What an antibody needs to bind a Campylobacter leucine-rich repeat protein

A loop tyrosine stood out at this site, its ring contacted by both chains of the starting antibody Fv. It belonged to the target, a BspA family leucine-rich repeat surface protein from Campylobacter lari, which also presented a hydrophobic patch, two acidic residues and several lysines. Nothing here was measured; all structures and outcomes were computed predictions.

Target sequence: MIEDEINLKDIDTRFITDMSELFKNSTRSDFKGLKYWDVSNVKSMASMFEGCENFNQDLSSWDVSNVKSMASMFEGCENFNQDLSSWDTSKVDYMHKMFRNCHKLDKSIAQKWKLEQDYLF

Starting design: VH: EVQLVESGGGLVQPGGSLRLSCAASGFIFQVYKMNWVRQAPGKGLEWVSYIQPIFGNTYYADSVKGRFTISRDNAKNSLYLQMNSLRAEDTAVYYCARDHENSAHGGTFSHWGQGTLVTVSS VL: DIQLTQSPSSLSASVGDRVTITCQASQDIYGFLNWYQQKPGKAPKLLIYDATSLETGVPSRFSGSGSGTDFTFTISSLQPEDIATYYCQQTFDHDHITFGGGTKVEIK

Predicted starting complex, target first:
């Protein structure tokens, strides 16, 4: 089912529980289709997009309510500026460095999630 | 029930090659990270390599980089480790391991095979 | 690389004793630490994941605690079947997963 040349939209993600590092340091130029992924069973997104310098996809529609770690998830996504404040992060235990080096991201999300800026950024 | 069965171990000369296989059953193989972990006789555990689901991105311990190649065949529910330029320090039992489905982070090995012994000796 | 120092390297205890094993990380790894049991001639078995979570089917006499750099694994009442070597493992550095050196537990 999963092959090297398939479009992201065509990937069946319903049974995936661990997406940690999935795109870490990816050189992909196109991340379109990610917003349609069913991530409702995912438990870890640690470092999922770490080092994806040009990543800037709107993932606000993702159901992340079962995720336990978002540590370094967008670390090094220097062009990322999407508003994720609508995410239910109540089960997330680890968010350290989630937005480290996200130079274009509004830091007000730290206050919205009641977290210290130095923890997230 | 989850089962992992390794094969392909044996005796090989330094500089030689071996290919290990791991047959998986009882779960949806294609959606899991898969790992090789080794243990030299009388020694501790050492992570060797893992392969991501979906795109098949591969990661290696420094001690094996450039010599070992991990691969998977999702149609056959099989994991492989191609080991080239073998050295005496590669002598170990090699385990196939599947990642945990509830851990907050990858690299937690919830299921292990029985292991296959690789001996690199003159 | 993140080094994990387990202490002690071996111990002997009586049935019913409380057994404590420590694992110290060379840097902050938050709660990204697992504990495995390995009996002679067998593959390792996961007991504790994410520092404190008990794996399904593992007896409640096993527990883990700690965060940051200092972690503890405890057997509240040692049983004969707990004779094994125990390993800690960090998963904080995905590219360089490492294990502790192991602790061999024996019955007096």
């Amino acid at each position: 089912m999963i092959e090297d040349e398939i479009n992201l939209k065509d990937i069946d993600t319903r049974f995936i529980t661990d997406m940690s590092e999935l795109f870490k340091n990816s050189t992909r130029s196109d991340f379109k289709g990610l917003k349609y992924w069913d991530v409702s069973n995912v438990k870890s997104m640690a470092s999922m997009f770490e080092g994806c310098e040009n990543f800037n996809q709107d993932l606000s529609s993702w159901d992340v309510s079962n995720v336990k770690s978002m540590a370094s998830m967008f670390e090094g996504c220097e062009n990322f500026n999407q508003d994720l404040s609508s995410w239910d992060t109540s089960k997330v235990d680890y968010m350290h460095k989630m937005f480290r080096n996200c130079h274009k991201l509004d830091k007000s999300i730290a206050q919205k999630w009641k977290l210290e800026q130095d923890y997230l950024f | 029930e989850v089962q992992l069965v390794e094969s392909g171990g044996g005796l090989v000369q330094p500089g030689g090659s071996l290919r290990l296989s791991c047959a998986a059953s009882g779960f949806i193989f294609q959606v899991y990270k898969m790992n090789w972990v080794r243990q030299a006789p009388g020694k501790g555990l050492e992570w060797v390599s893992y392969i991501q689901p979906i795109f098949g991105n591969t990661y290696y311990a420094d001690s094996v980089k450039g010599r070992f190649t991990i691969s998977r065949d999702n149609a056959k529910n099989s994991l492989y480790l191609q080991m080239n330029s073998l050295r005496a320090e590669d002598t170990a039992v090699y385990y196939c391991a599947r990642d945990h489905e509830n851990s907050a982070h990858g690299g937690t090995f919830s299921h292990w095979g029985q292991g296959t012994l690789v001996t690199v000796s003159s | 690389d993140i080094q994990l120092t387990q202490s002690p390297s071996s111990l002997s205890a009586s049935v019913g004793d409380r057994v404590t094993i420590t694992c110290q990380a060379s840097q902050d790894i938050y709660g990204f630490l697992n504990w495995y049991q390995q009996k002679p001639g067998k593959a390792p078995k996961l007991l504790i994941y994410d520092a404190t979570s008990l794996e399904t089917g593992v007896p409640s006499r096993f527990s883990g605690s700690g965060s940051g750099t200092d972690f503890t694994f405890t057997i509240s009442s040692l049983q004969p079947e707990d004779i094994a070597t125990y390993y800690c493992q960090q998963t904080f550095d995905h590219d360089h997963i490492t294990f502790g050196g192991g602790t061999k537990v024996e019955i007096k």

HC and LC mark residues of the antibody's heavy and light chains, numbered sequentially along each chain and not by an antibody scheme. Each design was made from the current lead and compared with it, beginning with the starting design.

1. With leucine in place of HC Ser103, predicted binding was far worse than that of the current lead. The serine, in CDR-H3, had only grazed target Lys43 and Ser44, yet with leucine the antibody could not be placed reliably on the target. So light a contact did not explain the loss, though a larger, nonpolar side chain may have suited neither the loop's shape nor its polar surroundings.

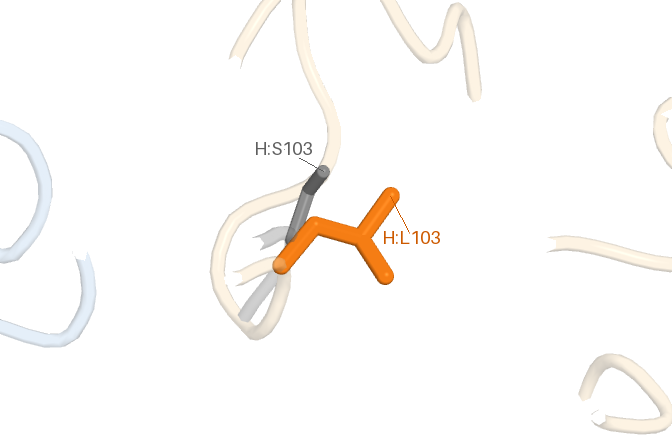
Leucine (orange) in place of HC Ser103 (gray), with no target residue, blue in other close-ups, near enough to be drawn. Dashes in these pictures mark polar contacts in a single prediction; the description keeps to bonds found in a majority of the models.

2. With tyrosine in place of LC His94, interaction with the target was predicted to be essentially unaffected, and the lead was kept. This CDR-L3 histidine had lain against target Glu21 and hydrogen-bonded to it. Tyrosine touched both target Ser20 and Glu21 but moved the hydrogen bond to Ser20, while HC Val31 lost contact with target Phe15. One polar contact had apparently been traded for another of similar worth.

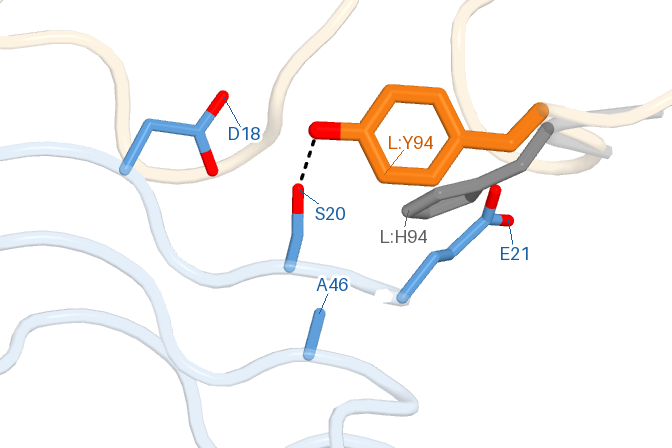
Tyrosine in place of LC His94, beside target Asp18, Ser20, Glu21 and Ala46.

3. Asparagine in place of LC Tyr30 seemed to leave modelled affinity far lower. The CDR-L1 tyrosine had rested against target Tyr94, the prominent loop tyrosine, and His96. Asparagine reached only His96, and a new contact between LC Phe32 and target Ala71 did not compensate. A broad aromatic ring was probably needed to span both target side chains.

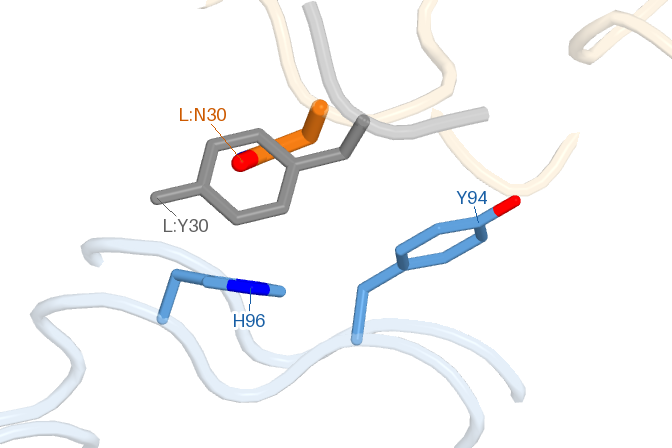
Asparagine in place of LC Tyr30, with target Tyr94 and His96.

4. Introducing phenylalanine in place of HC Ile54 and lysine in place of HC Glu101 decreased predicted affinity. In CDR-H2, the isoleucine had nestled among target Ile11, Ile16 and Leu22. Phenylalanine lost Leu22, which HC Gln52 now touched, and neighbouring HC Phe55 lost target Leu8 and Phe23. In CDR-H3, lysine kept the backbone hydrogen bond to target Thr17 but not the glutamate's packing against it. The rigid ring may have fitted the hydrophobic patch poorly, but the two substitutions could not be judged separately.

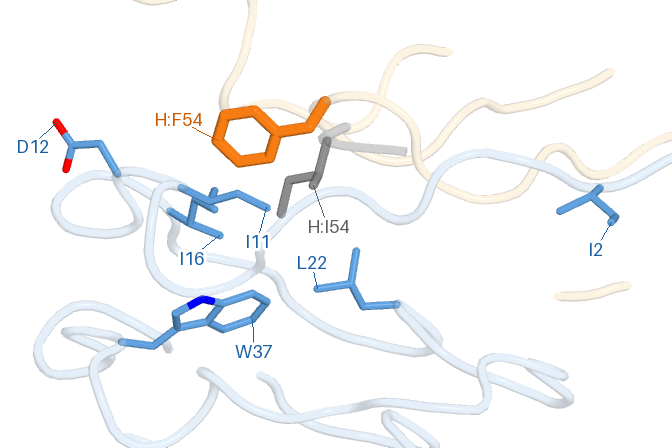
Phenylalanine in place of HC Ile54, among target residues including Ile11, Ile16, Leu22 and Trp37.

5. With alanine in place of HC Ile54, computed binding was far weaker than for the current lead. No dependable model of the complex emerged. A methyl group could hardly fill the space that isoleucine had occupied between target Ile11, Ile16 and Leu22, which suggested that burying nonpolar surface here helped anchor the antibody.

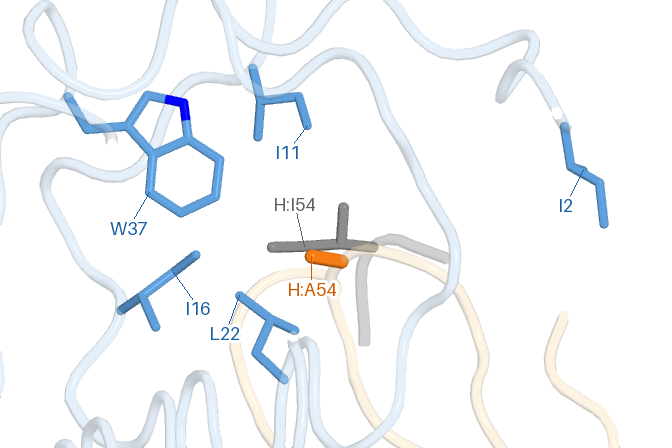
Alanine in place of HC Ile54, with target Ile2, Ile11, Ile16, Leu22 and Trp37.

6. Predicted binding with tyrosine in place of both HC Phe55 and LC His94 was far worse than that of the current lead. The CDR-H2 phenylalanine had sat against target Leu8, Ile11, Leu22 and Phe23, and the histidine against target Glu21; the new complex was too uncertain to assign contacts. Because the LC substitution alone had made little difference, suspicion fell on HC Tyr55, whose hydroxyl would be costly to bury among nonpolar groups. An effect of the combination remained possible.

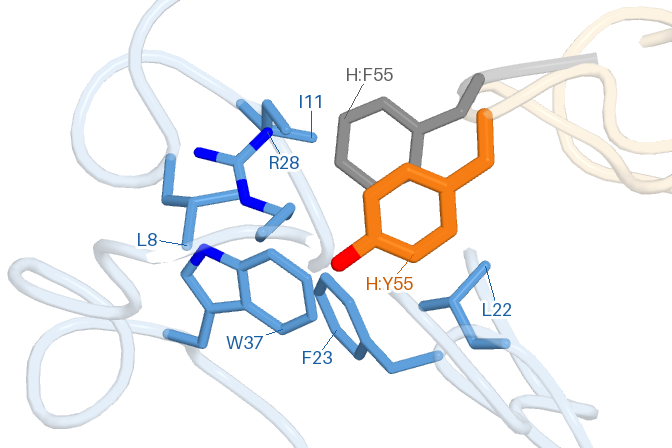
Tyrosine in place of HC Phe55, laid onto the earlier design's pose near target Leu8, Ile11, Leu22 and Phe23.

7. With leucine in place of HC Glu101 and phenylalanine in place of HC Ala104, interaction was predicted to be strongly disfavoured. Both CDR-H3 residues had made backbone hydrogen bonds, the glutamate to target Thr17 and the alanine to target Ser44. The alanine had also fitted against target Lys68 and Tyr94. The design found no convincing bound position, perhaps because a phenyl ring would not fit where a methyl had, although the leucine could also have contributed.

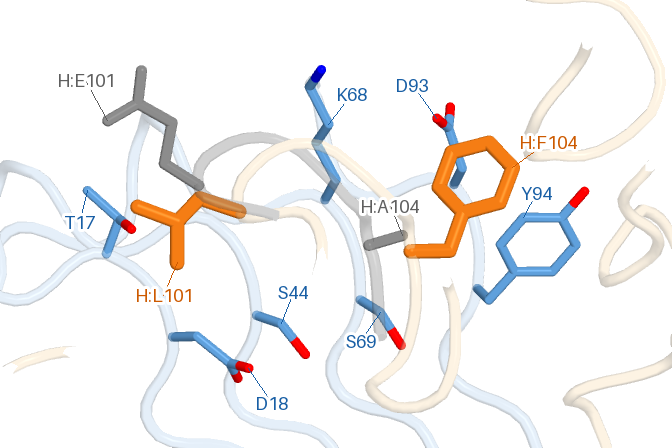
Leucine in place of HC Glu101 and phenylalanine in place of HC Ala104, near target Thr17, Ser44, Lys68 and Tyr94.

8. Tyrosine in place of HC Ser103 appeared to leave computed affinity far lower. As with leucine, replacing a serine that merely brushed target Lys43 and Ser44 left the whole complex uncertain. Two quite different large side chains had now behaved alike, pointing to a size limit in this part of CDR-H3. A residue with little target contact was not necessarily free to vary.

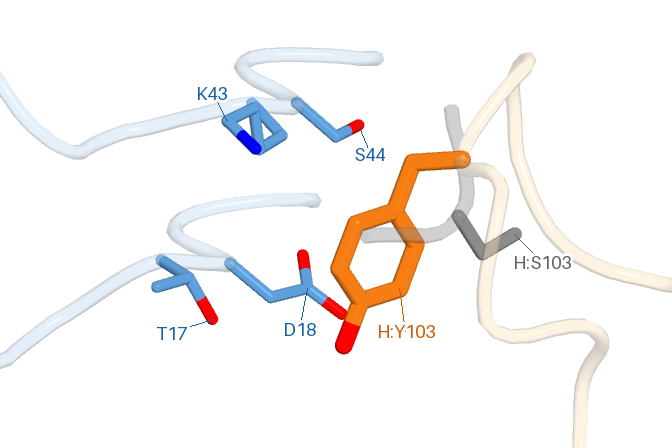
Tyrosine in place of HC Ser103, with target Thr17, Asp18, Lys43 and Ser44.

9. Introducing glycine in place of LC Phe32 increased predicted affinity, and this design became the current lead. The CDR-L1 phenylalanine had leaned on target Tyr94, whereas glycine made no consistent contact. HC His105, however, now lay against that tyrosine. Removing the ring may have let CDR-H3 settle more favourably, so that a contact given up by one chain made room for one from the other.

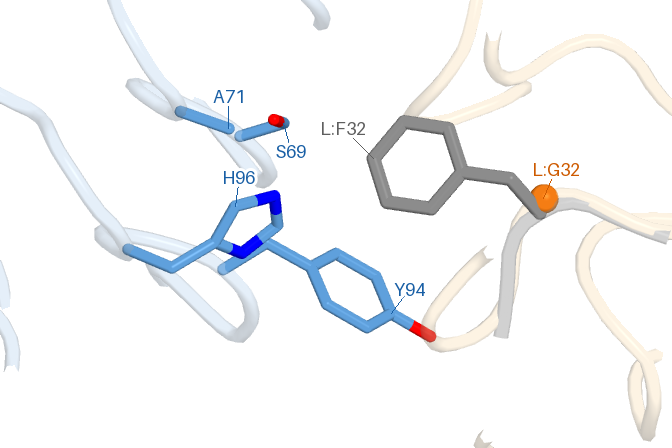
Glycine in place of LC Phe32, with target Ser69, Ala71, Tyr94 and His96.

10. With asparagine in place of HC Asp99 and methionine in place of LC His94, modelled binding was stronger than for the current lead, and both were carried forward. The CDR-H3 aspartate had put a negative charge close to target Asp18; asparagine, similar in shape but neutral, hydrogen-bonded to it instead. Methionine gave up the histidine's hydrogen bond to target Glu21 but lay along Ser20 and Glu21, and HC Gln52 gained a hydrogen bond to the Glu21 backbone. Relief of charge repulsion was a plausible explanation, though neither substitution was tested alone.

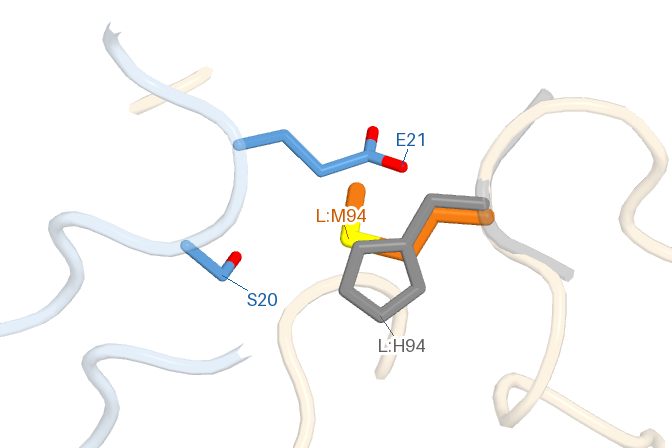
Methionine in place of LC His94, with target Ser20 and Glu21.

11. With threonine in place of HC Ile54 and phenylalanine in place of HC Ser103, expected binding was far worse than that of the current lead. No trustworthy bound arrangement was obtained. Threonine brought a smaller, polar group to the position facing target Ile11, Ile16 and Leu22, while phenylalanine added bulk where serine had skimmed target Lys43 and Ser44. Earlier designs suggested that either could have done harm.

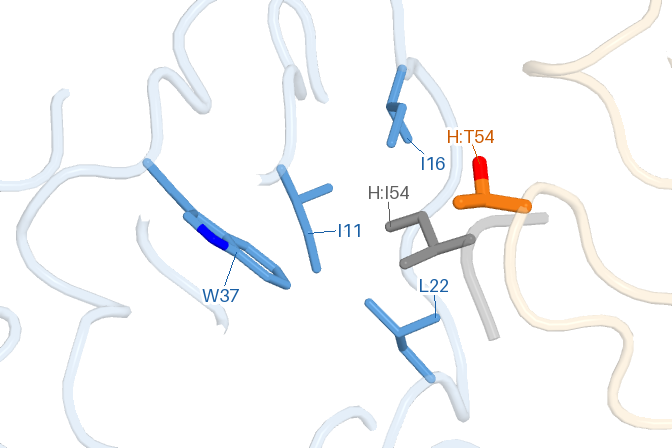
Threonine in place of HC Ile54, with target Ile11, Ile16, Leu22 and Trp37.

12. With glutamate in place of both HC Asn102 and LC Phe92, interaction was predicted to be favoured, and the pair joined the current lead. In CDR-H3, glutamate kept the asparagine's backbone hydrogen bond to target Lys68 and added salt bridges to target Lys43 and Lys68. In CDR-L3, glutamate preserved the phenylalanine's contact with target His96 and added a hydrogen bond to it. LC Met94 also reached target Ala46, while HC Glu101 lost its packing against target Thr17. Both acids appeared to complement their surroundings, and the gain could not be divided between them.

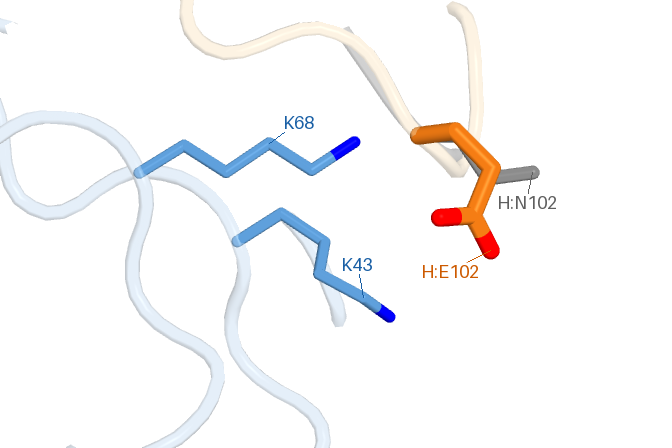
Glutamate in place of HC Asn102, with target Lys43 and Lys68.

13. Arginine in place of HC Tyr50, together with proline in place of HC Ile54, seemed to leave predicted affinity about where it was, and neither was retained. Arginine turned a CDR-H2 hydrogen bond with target Glu21 into a salt bridge. Proline kept target Ile11 and Leu22 but lost Ile16. Elsewhere, HC Phe55 reached target Trp37, HC Asn57 hydrogen-bonded to the target Leu22 backbone, and HC Glu101 again lay against target Thr17. Against this, HC Gln52 lost its bond to the target Glu21 backbone and LC Met94 lost target Ala46. Gains and losses may have cancelled, so neither substitution was shown to be neutral by itself.

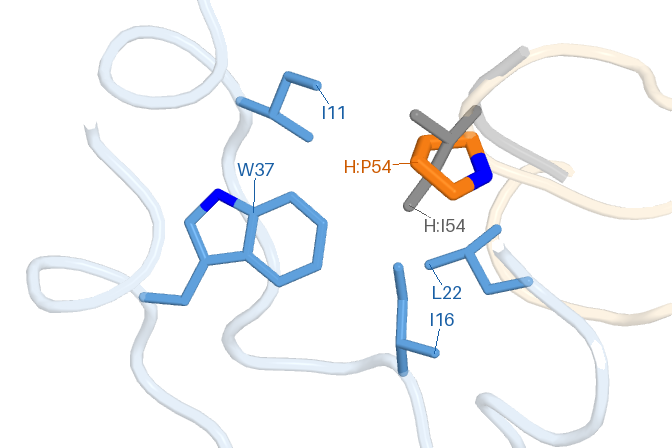
Proline in place of HC Ile54, with target Ile11, Ile16, Leu22 and Trp37.

14. Introducing threonine in place of HC Ile54 and aspartate in place of HC Ser103 decreased computed affinity. Threonine kept only target Ile11, losing Ile16 and Leu22, while aspartate, like serine, scarcely met target Lys43 and Ser44. LC Glu92 gained a salt bridge to target Lys97, but HC Glu102 lost its bridge to target Lys43 and LC Met94 lost target Ala46. Thinner hydrophobic packing may have contributed. Alongside the same threonine, aspartate was less damaging than phenylalanine had been, consistent with a preference for small or polar residues at HC position 103.

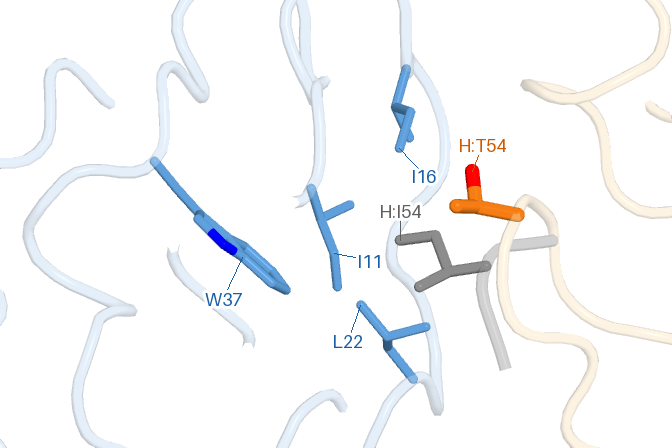
Threonine in place of HC Ile54, shown beside target Ile11, Ile16, Leu22 and Trp37.

Design 12 was the best overall and was predicted to bind far better than the starting design. It carried HC Asn99 and Glu102 together with LC Gly32, Glu92 and Met94.

Final design: VH: EVQLVESGGGLVQPGGSLRLSCAASGFIFQVYKMNWVRQAPGKGLEWVSYIQPIFGNTYYADSVKGRFTISRDNAKNSLYLQMNSLRAEDTAVYYCARNHEESAHGGTFSHWGQGTLVTVSS VL: DIQLTQSPSSLSASVGDRVTITCQASQDIYGGLNWYQQKPGKAPKLLIYDATSLETGVPSRFSGSGSGTDFTFTISSLQPEDIATYYCQQTEDMDHITFGGGTKVEIK

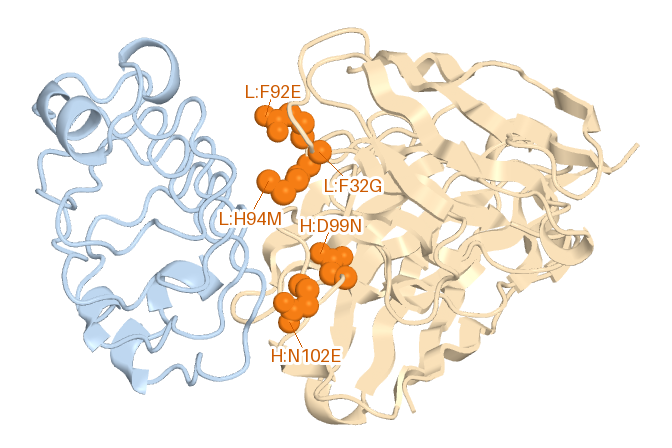
The final complex, with the target pale blue, the antibody pale orange and the side chains that differ from the start as orange spheres.

The predictions favoured a hydrophobic anchor in CDR-H2, with HC Ile54 and Phe55 covering the patch around target Ile11, Ile16 and Leu22. Around target Tyr94 and His96, they favoured an aromatic ring at LC position 30, glycine over phenylalanine at LC position 32, and probably a small residue at HC position 104. In the best design, target Asp18 was met by HC Lys33 and a neutral amide at HC position 99, and target Ser20 and Glu21 by HC Tyr50, HC Gln52 and LC Met94. Acids at HC position 102 and LC position 92 faced the target's Lys43 and Lys68 and its His96, respectively, although the gains in these polar regions all came from paired substitutions. The predictions argued against bulk at HC position 103 and against cutting HC Ile54 back to alanine or LC Tyr30 to asparagine. Less certainly, they discouraged an aromatic ring at HC position 54, hydroxyl groups in the hydrophobic anchor, and an acid beside target Asp18.